The surface that this minibinder covers on the DUF1499 domain-containing protein from Leptospira is assembled from helices, strands and loops. Greasy stretches lie beside charged side chains and exposed backbone, and the 67-residue binder meets them mostly with its second helix. All structures here are computed, and every gain or loss in binding is a prediction, not a measurement.

Target sequence: MRNHKSTTAITLSFVVMLLTNCTGTRPDNLGIRTGKLLDCPKTPNCINSFSDPSDKEHFRNPEPYKKPTSEAMGILKQRILSFPRTKIIKEENNYLYVEFTSLLMRYVDDVEFYFDEKSKLLHFRSASRLGKSDLGVNRKRIETLLKEIEI

Starting binder: QEKLSLKKLKKRIFRSFLNIIKSILGSIYGDDYFSDDNIFYAELKRDMSFFFKKYFGFDEDFLFDDQ

Predicted structure:
């Protein structure tokens, strides 16, 4: 039988977490501009394949892809939609914008994907809407989504 | 000296709550769901860290950086 004091503390914590909402406001300045995605802010809660490679906090290499863009997009979408709490906000032939919402605090990360057909590179930007640090979540999400992806 | 002891106490409290939630969710979804490299565990840690920072004033840096 569970410890009564531990069960009560867990229950109260869940109730407070469910009453908390840190969704923020959806940005209106995202998208492809001049062949690139929006720069990261200075805060360490953003990963961007267009960042300067010397900016280790924000940079991650783009992902090469071999398949036709429409097929690679379909593969990426299936993997994204296998994640909980995802919402596709915008989809174009070479561009995908997805919201990822956290379970308890409801923090939203805005994630963009851009298939550059000239370079055959999949570019991305994954950034938290609120806060200063994301404790590495945006980088880990991108790495998980792209791990061994056959595009 | 007193700040150091309080910091260690806050860290123990936070880790105890995290471990309890991890145990409950692990029994439902499986142990691999909360491995150190798992994105869903990373999201849970972020959520709990921000909750304790926002409502209890815990410094998020010491909750994960020190043993």
């Amino acid at each position: 039988m569970r410890n009564h004091k531990s069960t009560t503390a867990i229950t109260l914590s869940f109730v407070v977490m469910l009453l908390t909402n840190c969704t923020g406001t959806r940005p209106d300045n995202l998208g492809i501009r001049t062949g690139k995605l929006l720069d990261c802010p200075k805060t360490p809660n953003c990963i961007n394949s267009f960042s300067d490679p010397s900016d280790k906090e924000h940079f991650r290499n783009p992902e090469p892809y071999k398949k036709p863009t429409s097929e690679a997009m379909g593969i990426l979408k299936q993997r994204i939609l296998s994640f909980p709490r995802t919402k596709i906000i915008k989809e174009e032939n070479n561009y995908l914008y997805v919201e990822f919402t956290s379970l308890l605090m409801r923090y939203v990360d805005d994630v963009e994907f851009y298939f550059d057909e000239k370079s055959k590179l999949l570019h991305f930007r994954s950034a938290s809407r609120l806060g200063k640090s994301d404790l590495g979540v945006n980088r880990k999400r991108i790495e998980t989504l792209l791990k061994e992806i056959e595009i | 000296q007193e700040k150091l002891s309080l910091k260690k106490l806050k860290k123990r409290i936070f880790r105890s709550f995290l471990n309890i939630i991890k145990s409950i969710l692990g029994s439902i979804y499986g142990d691999d769901y909360f491995s150190d490299d798992n994105i869903f565990y990373a999201e849970l840690k972020r959520d709990m860290s921000f909750f304790f920072k926002k409502y209890f004033g815990f410094d998020e840096d010491f909750l994960f950086d020190d043993q």

Each variant makes a few swaps in the incumbent, the best design so far, and is compared with it. Swaps are always in the binder, and residues of its partner are labelled as the target's.

## Variant 1: positions 20 and 51

With Ile20Ala and Phe51Ala, the modelled interface holds level, and the starting design remains the incumbent. Ile20, in the first helix, only grazes target Ile10, and alanine makes no lasting contact. Phe51, in the second helix, lies against target Val16, Met17 and Met105. Alanine keeps both methionines while losing the valine, so a large ring seems unnecessary on this greasy patch.

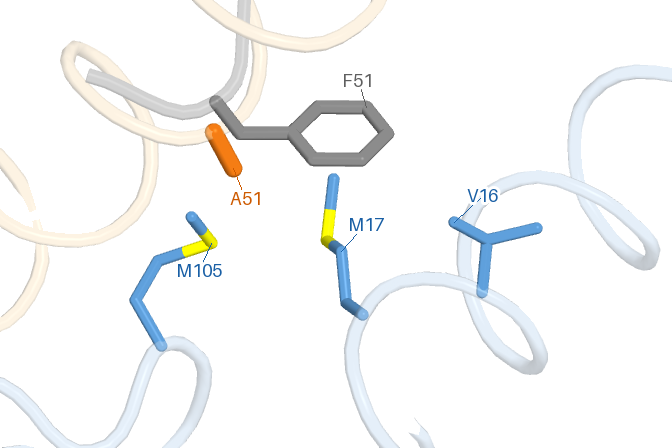
Phe51Ala beside target Val16, Met17 and Met105, with the old side chain gray, the new one orange and target residues blue. The close-ups each come from a single predicted structure, whose polar contacts are dashed; the description keeps to bonds found in a majority of the models.

## Variant 2: positions 46 and 51

Arg46Thr and Phe51Gln make the modelled interface deteriorate sharply. In the incumbent's second helix, Arg46 forms a salt bridge with target Asp109, hydrogen bonds to target Ser128 and rests against target Asp134, Leu135 and Val137. Threonine has neither that reach nor that charge, and glutamine brings a polar group to the methionine patch. Either could hurt, but the variant has no reliable placement from which to read contacts.

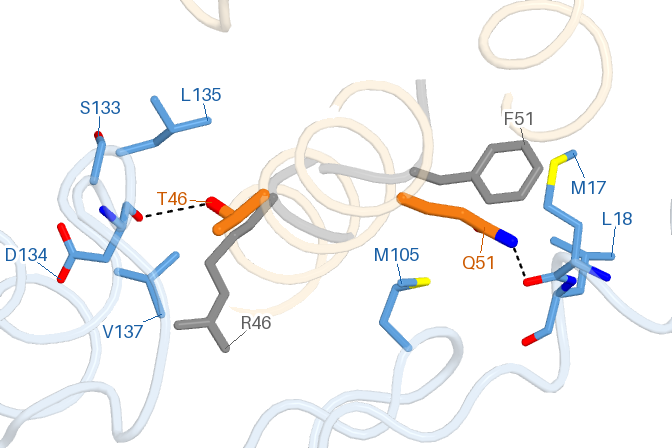
Arg46Thr and Phe51Gln, with target Met17, Met105, Asp134, Leu135 and Val137.

## Variant 3: positions 39, 43 and 49

The modelled interface deteriorates when Ile39Ala, Glu43Asn and Ser49Gly are combined. All sit in the second helix, where Ile39 packs against target Phe83, Lys140, Arg141 and Thr144, Glu43 pairs with target Arg85 and Arg141, and Ser49 skims target Leu135. The swaps remove bulk and charge, and glycine tends to loosen a helix. With the new binding position uncertain, their effects cannot be separated.

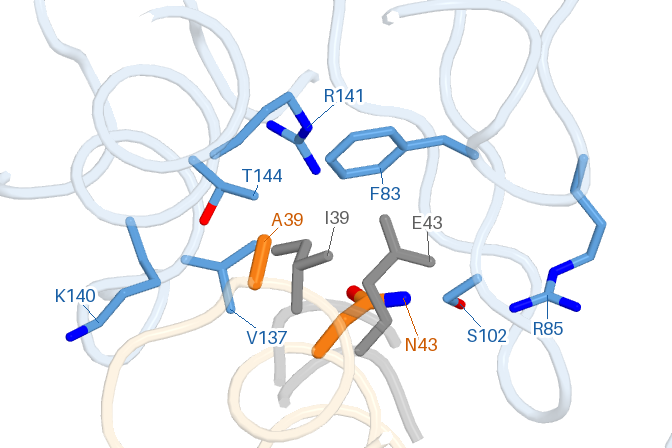
Ile39Ala and Glu43Asn, with target Phe83, Arg85, Lys140, Arg141 and Thr144.

## Variant 4: positions 46 and 55

Under Arg46Leu and Tyr55Met, the modelled interface deteriorates. Leucine preserves the packing on target Asp134, Leu135 and Val137 but cannot bond to target Asp109 or Ser128. Further along the helix, methionine gives up Tyr55's hydrogen bond to target Thr20. The binder shifts, bringing its Lys54 against target Met105. The lost polar bonds are a plausible cause.

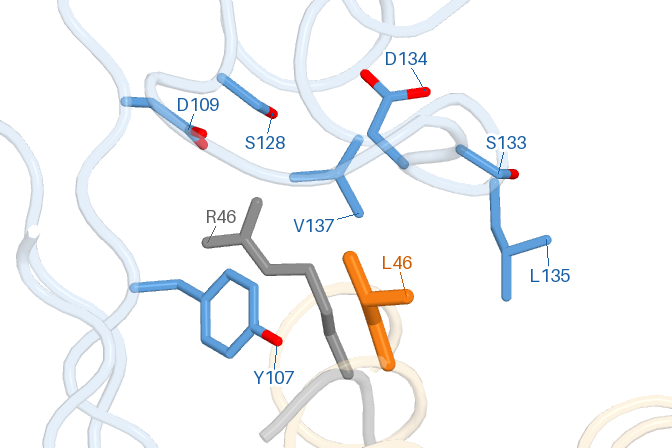
Arg46Leu among target Asp109, Ser128, Asp134, Leu135 and Val137.

## Variant 5: positions 38, 43 and 46

Asn38Asp, Glu43Lys and Arg46Ala bring a steep deterioration of the modelled interface. Asn38 is a loop residue just within reach of target Lys140. Lysine at 43 puts a positive charge where glutamate paired with target arginines, while alanine at 46 removes the partner of target Asp109. Repulsion and a missing salt bridge may compound each other, though no dependable arrangement emerges to show it.

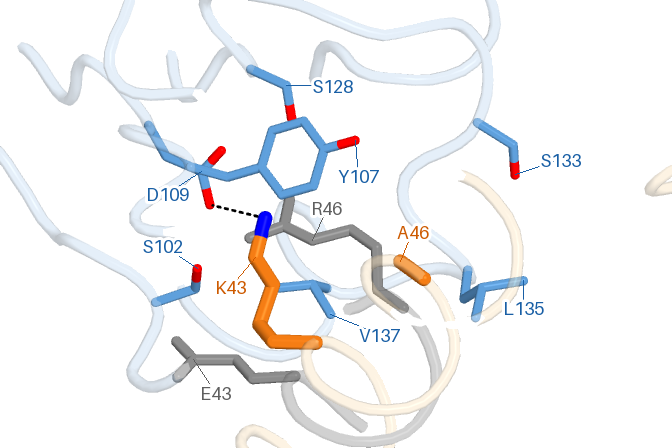
Arg46Ala and Glu43Lys, with target Ser102, Asp109, Ser128 and Val137.

## Variant 6: positions 43 and 60

Glu43Ile with Glu60Pro leaves the modelled interface essentially unchanged, so the incumbent stays. Isoleucine trades the salt bridges to target Arg85 and Arg141 for packing on target Ser102 and Val137. In the third helix, proline drops Glu60's faint contact with target Ser133 and Leu135, and binder Phe64 also leaves that leucine. The salt bridges at 43 appear replaceable, perhaps because the new packing compensates.

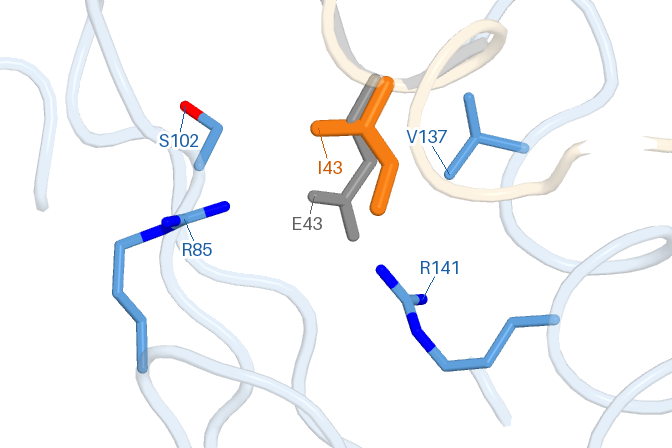
Glu43Ile with target Arg85, Ser102, Val137 and Arg141.

## Variant 7: positions 24 and 46

After Ile24Leu and Arg46Lys, the modelled interface deteriorates. Position 24, in the first helix, has no steady contact before or after. Lysine retains the bonds to target Asp109 and Ser128 and the surrounding packing, and even avoids arginine's close approach to the like charge of target Arg141. The contacts therefore do not explain the loss. Arginine's broad, flat tip may fit better, or the swap at 24 may disturb the binder itself.

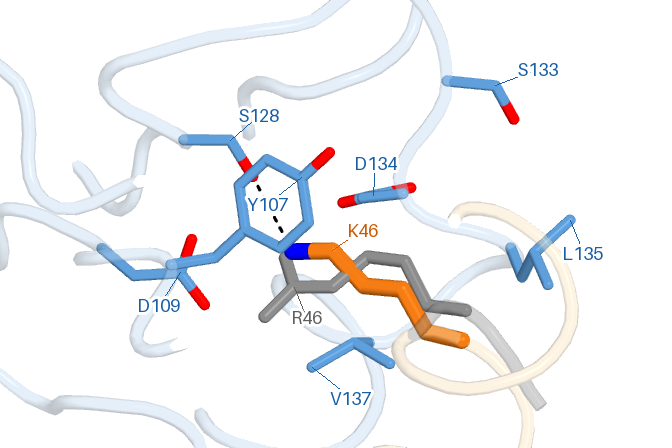
Arg46Lys among target Asp109, Ser128, Asp134, Leu135 and Val137.

## Variant 8: positions 40 and 46

The pair Phe40Tyr and Arg46Phe causes the modelled interface to deteriorate. Early in the second helix, Phe40 touches target Phe83 and Pro84, whereas tyrosine keeps only the proline. The ring at 46 adds packing on target Tyr107 and Ser133 but forfeits the bonds to target Asp109 and Ser128. New contacts elsewhere include binder Leu25 on target Leu103. Extra packing seems a poor substitute for arginine, although the tyrosine may share the blame.

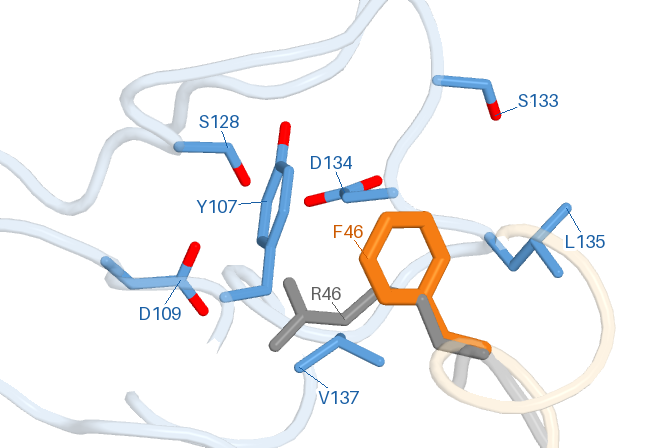
Arg46Phe with target Tyr107, Asp109, Ser128, Ser133 and Leu135.

## Variant 9: positions 40 and 51

Phe40Met and Phe51Trp make no appreciable difference to the modelled interface, and neither is kept. Methionine holds target Pro84 but loses target Phe83. Tryptophan covers target Val16, Met17 and Met105 and extends to target Thr20, which loses its hydrogen bond with binder Tyr55. Binder Leu44 also meets target Leu104. Position 51 apparently accepts nonpolar side chains of very different sizes.

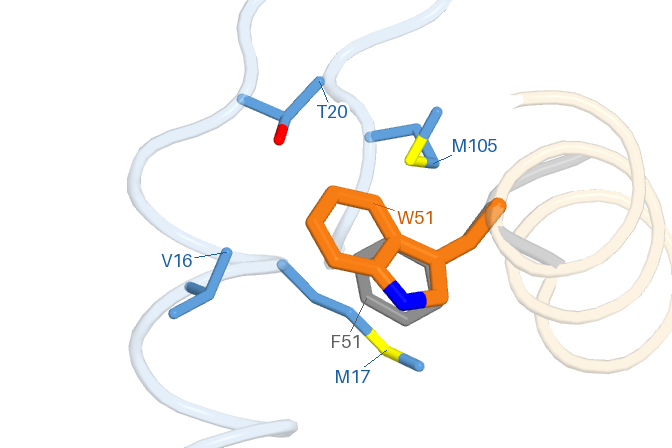
Phe51Trp against target Val16, Met17, Thr20 and Met105.

## Variant 10: positions 50 and 51

The modelled interface deteriorates with Phe50Leu and Phe51Asp. Leucine still packs on target Tyr107, as Phe50 does. Aspartate abandons target Val16, Met17 and Met105 to hydrogen bond with that same tyrosine, and binder Arg46 and Phe64 lose touch with target Leu135. A charged group probably suits the greasy patch badly, though the smaller side chain at 50 could contribute.

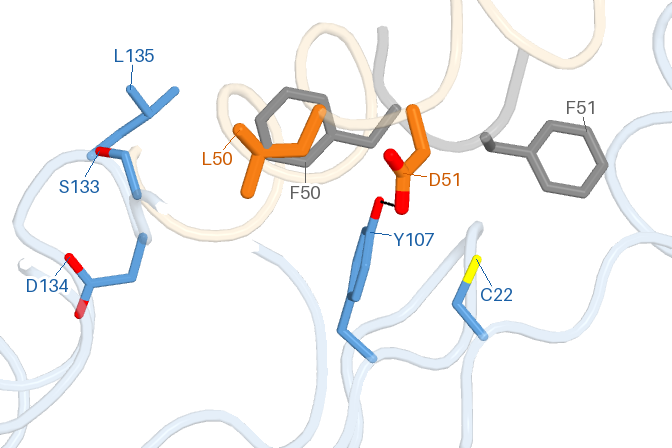
Phe51Asp and Phe50Leu near target Tyr107 and Leu135, with the old binder laid onto the new pose.

## Variant 11: positions 17 and 55

Swapping in Phe17Ser and Tyr55Leu leaves the modelled interface about where it was, and the incumbent stands. Phe17, in the first helix, merely brushes target Ile10 and Ser13, and neither new residue makes a steady contact. The hydrogen bond from Tyr55 to target Thr20 thus looks dispensable, which points toward Arg46Leu as the likelier problem in variant 4.

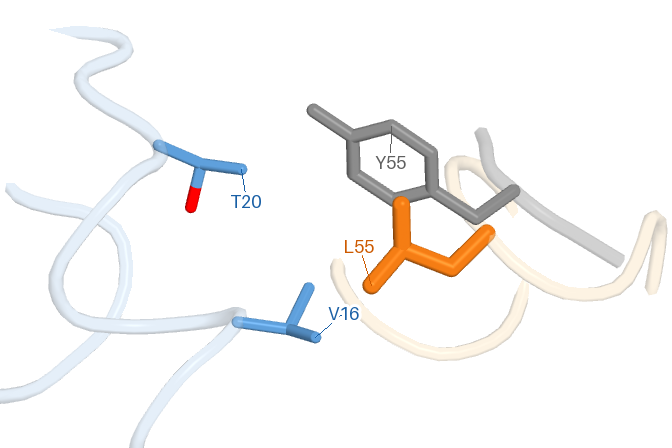
Tyr55Leu beside target Val16 and Thr20.

## Variant 12: positions 17 and 47

With Phe17Ile and Asp47Phe, the modelled interface deteriorates severely. Asp47, midway along the second helix, hydrogen bonds to target Ser102 and the backbone of target Leu103, Leu104 and Met105. A small carboxylate suits such a loop, while a bulky ring cannot make those bonds. The variant's placement is unreliable, but since position 17 tolerates serine, suspicion falls mainly on Asp47Phe.

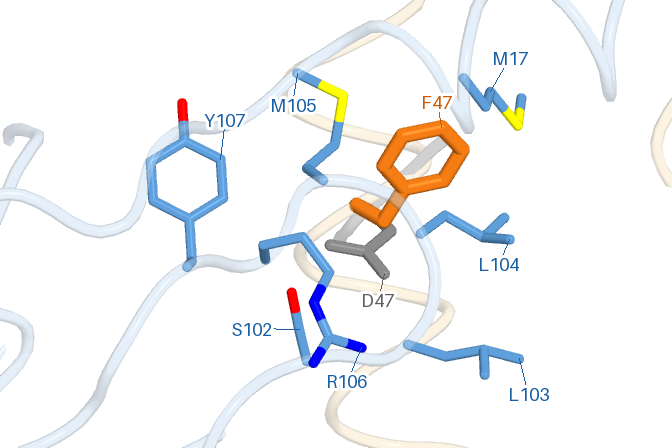
Asp47Phe by target Ser102, Leu103, Leu104 and Met105, with the variant laid onto the earlier design's pose.

## Variant 13: positions 18 and 49

Leu18Phe and Ser49Ala improve the modelled interface, and this variant becomes the incumbent. Position 18, in the first helix, has no steady target contact either way, and alanine skims target Leu135 as serine did. Elsewhere, binder Ile21 and Leu44 gain target Leu104. Binder Glu60 settles on target Leu135 as Arg46 and Phe64 leave it, and binder Asp47 loses its bond to target Leu103. The benefit may be indirect, since alanine favors helices and phenylalanine could alter the binder's internal packing.

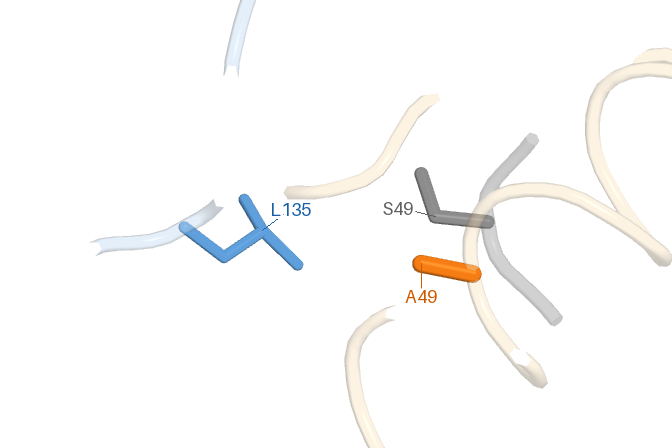
Ser49Ala next to target Leu135.

## Variant 14: positions 40, 45 and 49

Together, Phe40Val, Lys45Thr and Ala49Met make the modelled interface deteriorate. Valine keeps target Pro84 but loses target Phe83, threonine drops Lys45's slight contact with target Leu135, and methionine packs more fully on that leucine. Binder Phe17 and Ile21 lose target Phe14 and Leu104, respectively. Losing the phenylalanine contact at 40 was tolerated in variant 9, so another possibility is that valine and threonine, both branched near the backbone, weaken the second helix.

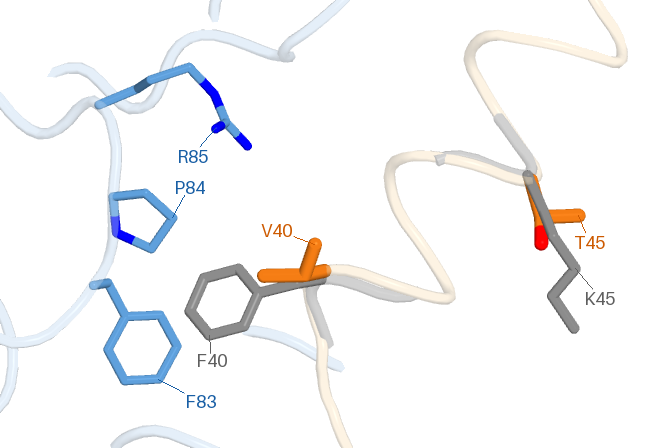
Phe40Val and Lys45Thr, with target Phe83, Pro84 and Arg85.

## Variant 15: positions 21 and 38

The modelled interface improves with Ile21Val and Asn38Thr, and both swaps are carried forward. In the first helix, Ile21 packs on target Phe14 and Leu104, while the shorter valine only just reaches the leucine. Threonine grazes target Lys140 as asparagine did, and the backbone hydrogen bond to that lysine passes from binder Asp36 to Asp37. Binder Lys54 gains target Thr20, and binder Phe64 returns to target Leu135. The swapped residues' own contacts do not account for the gain, which may reflect a slight reseating.

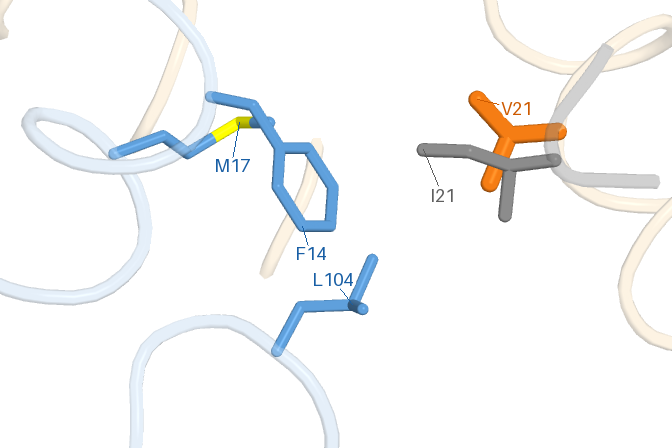
Ile21Val near target Phe14, Met17 and Leu104.

## Variant 16: positions 47 and 64

A large deterioration of the modelled interface follows Asp47Ala and Phe64Leu. In the third helix, leucine keeps Phe64's contact with target Leu135. Alanine still touches target Leu104 and Met105 but loses the hydrogen bonds to their backbone and to target Ser102. Binder Phe51 also leaves target Met105, and binder Lys54 and Tyr55 lose target Thr20. Alanine is too small to crowd the loop, so the missing bonds are the likeliest cause.

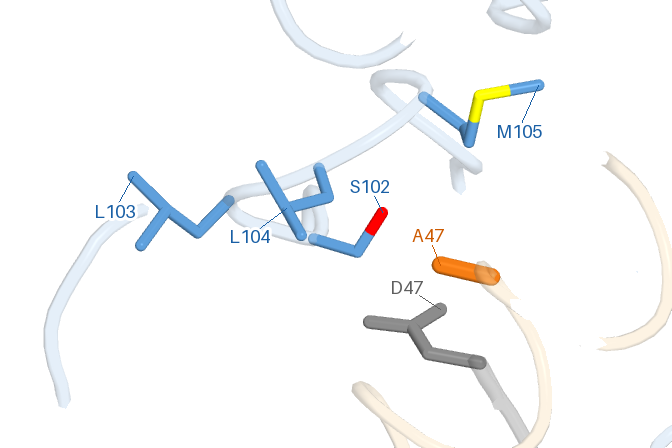
Asp47Ala against target Ser102, Leu103, Leu104 and Met105.

## Variant 17: positions 39 and 43

When Ile39Leu joins Glu43Ser, the modelled interface deteriorates. Leucine maintains the packing on target Phe83, Lys140 and Arg141 and adds target Thr144. Serine loses the salt bridges to target Arg85 and Arg141 and scarcely reaches target Ser102 and Val137. Set beside the isoleucine of variant 6, this suggests that position 43 needs either negative charge or nonpolar bulk, though a cost from Ile39Leu cannot be excluded.

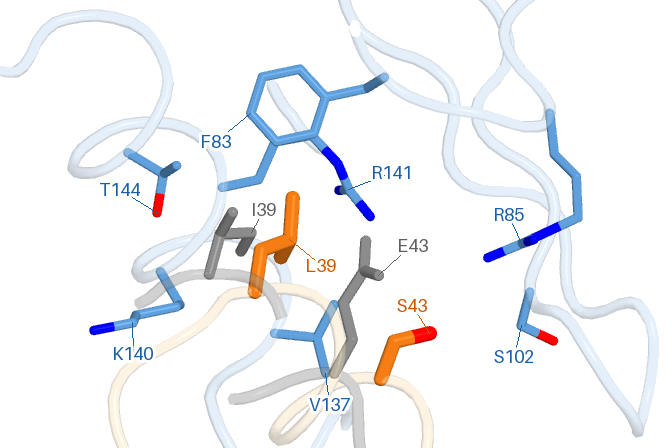
Ile39Leu and Glu43Ser, with target Phe83, Arg85, Lys140, Arg141 and Thr144.

## Variant 18: positions 20, 48 and 60

Ile20Pro, Met48Val and Glu60Pro improve the modelled interface, giving a new incumbent. Position 20 has no steady contact before or after, and proline at 60 packs on target Leu135 as glutamate did. In the second helix, Met48 lightly touches target Leu104, and valine also brushes target Met17. Binder Phe17 regains target Phe14, and binder Phe50 reaches target Ser133. These small adjustments may add up, but no single swap can be credited.

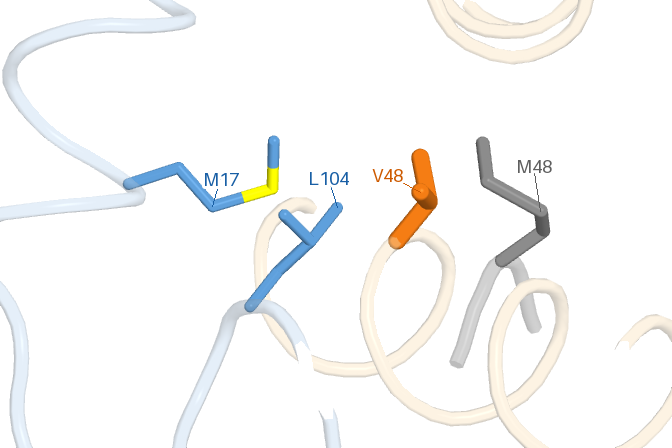
Met48Val beside target Met17 and Leu104.

## The resulting design

The best design overall is variant 18, which carries Leu18Phe, Ile20Pro, Ile21Val, Asn38Thr, Met48Val, Ser49Ala and Glu60Pro. Its modelled interface is greatly improved over the start and is predicted with confidence.

Final binder: QEKLSLKKLKKRIFRSFFNPVKSILGSIYGDDYFSDDTIFYAELKRDVAFFFKKYFGFDPDFLFDDQ

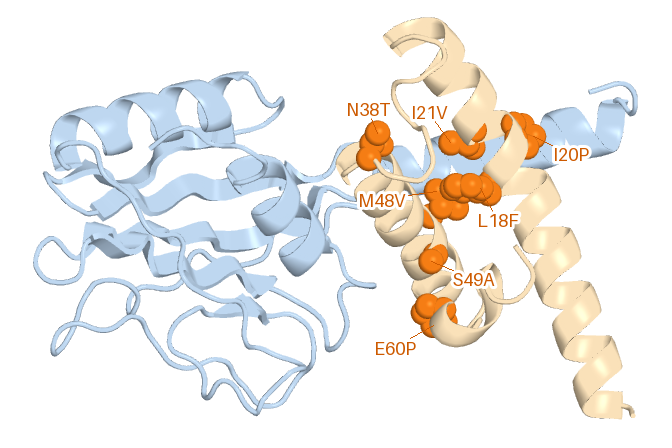
The whole final complex, with the target pale blue, the binder pale orange and side chains that differ from the start as orange spheres.

## What the target wants

The predictions favor a second helix anchored by Asp47, bonded to the target's Ser102 and the loop backbone after it, and by Arg46, reaching the target's Asp109 and Ser128. Every variant that replaces either fares worse, even with lysine at 46, although each also carries other swaps.

Around these anchors, the predictions favor nonpolar side chains: Ile39 and Phe40 by target Phe83, Phe50 on target Tyr107, and position 51, where size is flexible, on target Met17 and Met105. Position 43 suits glutamate facing the target's arginines, with isoleucine tolerated. The hydrogen bond from Tyr55 appears optional.

The swaps to avoid, on these predictions, are those that disturb 46 or 47, put a positive or small polar residue at 43, or place a polar or charged one at 51. The modelled gains come from leaving that center intact while adjusting the first helix and the edges of the interface.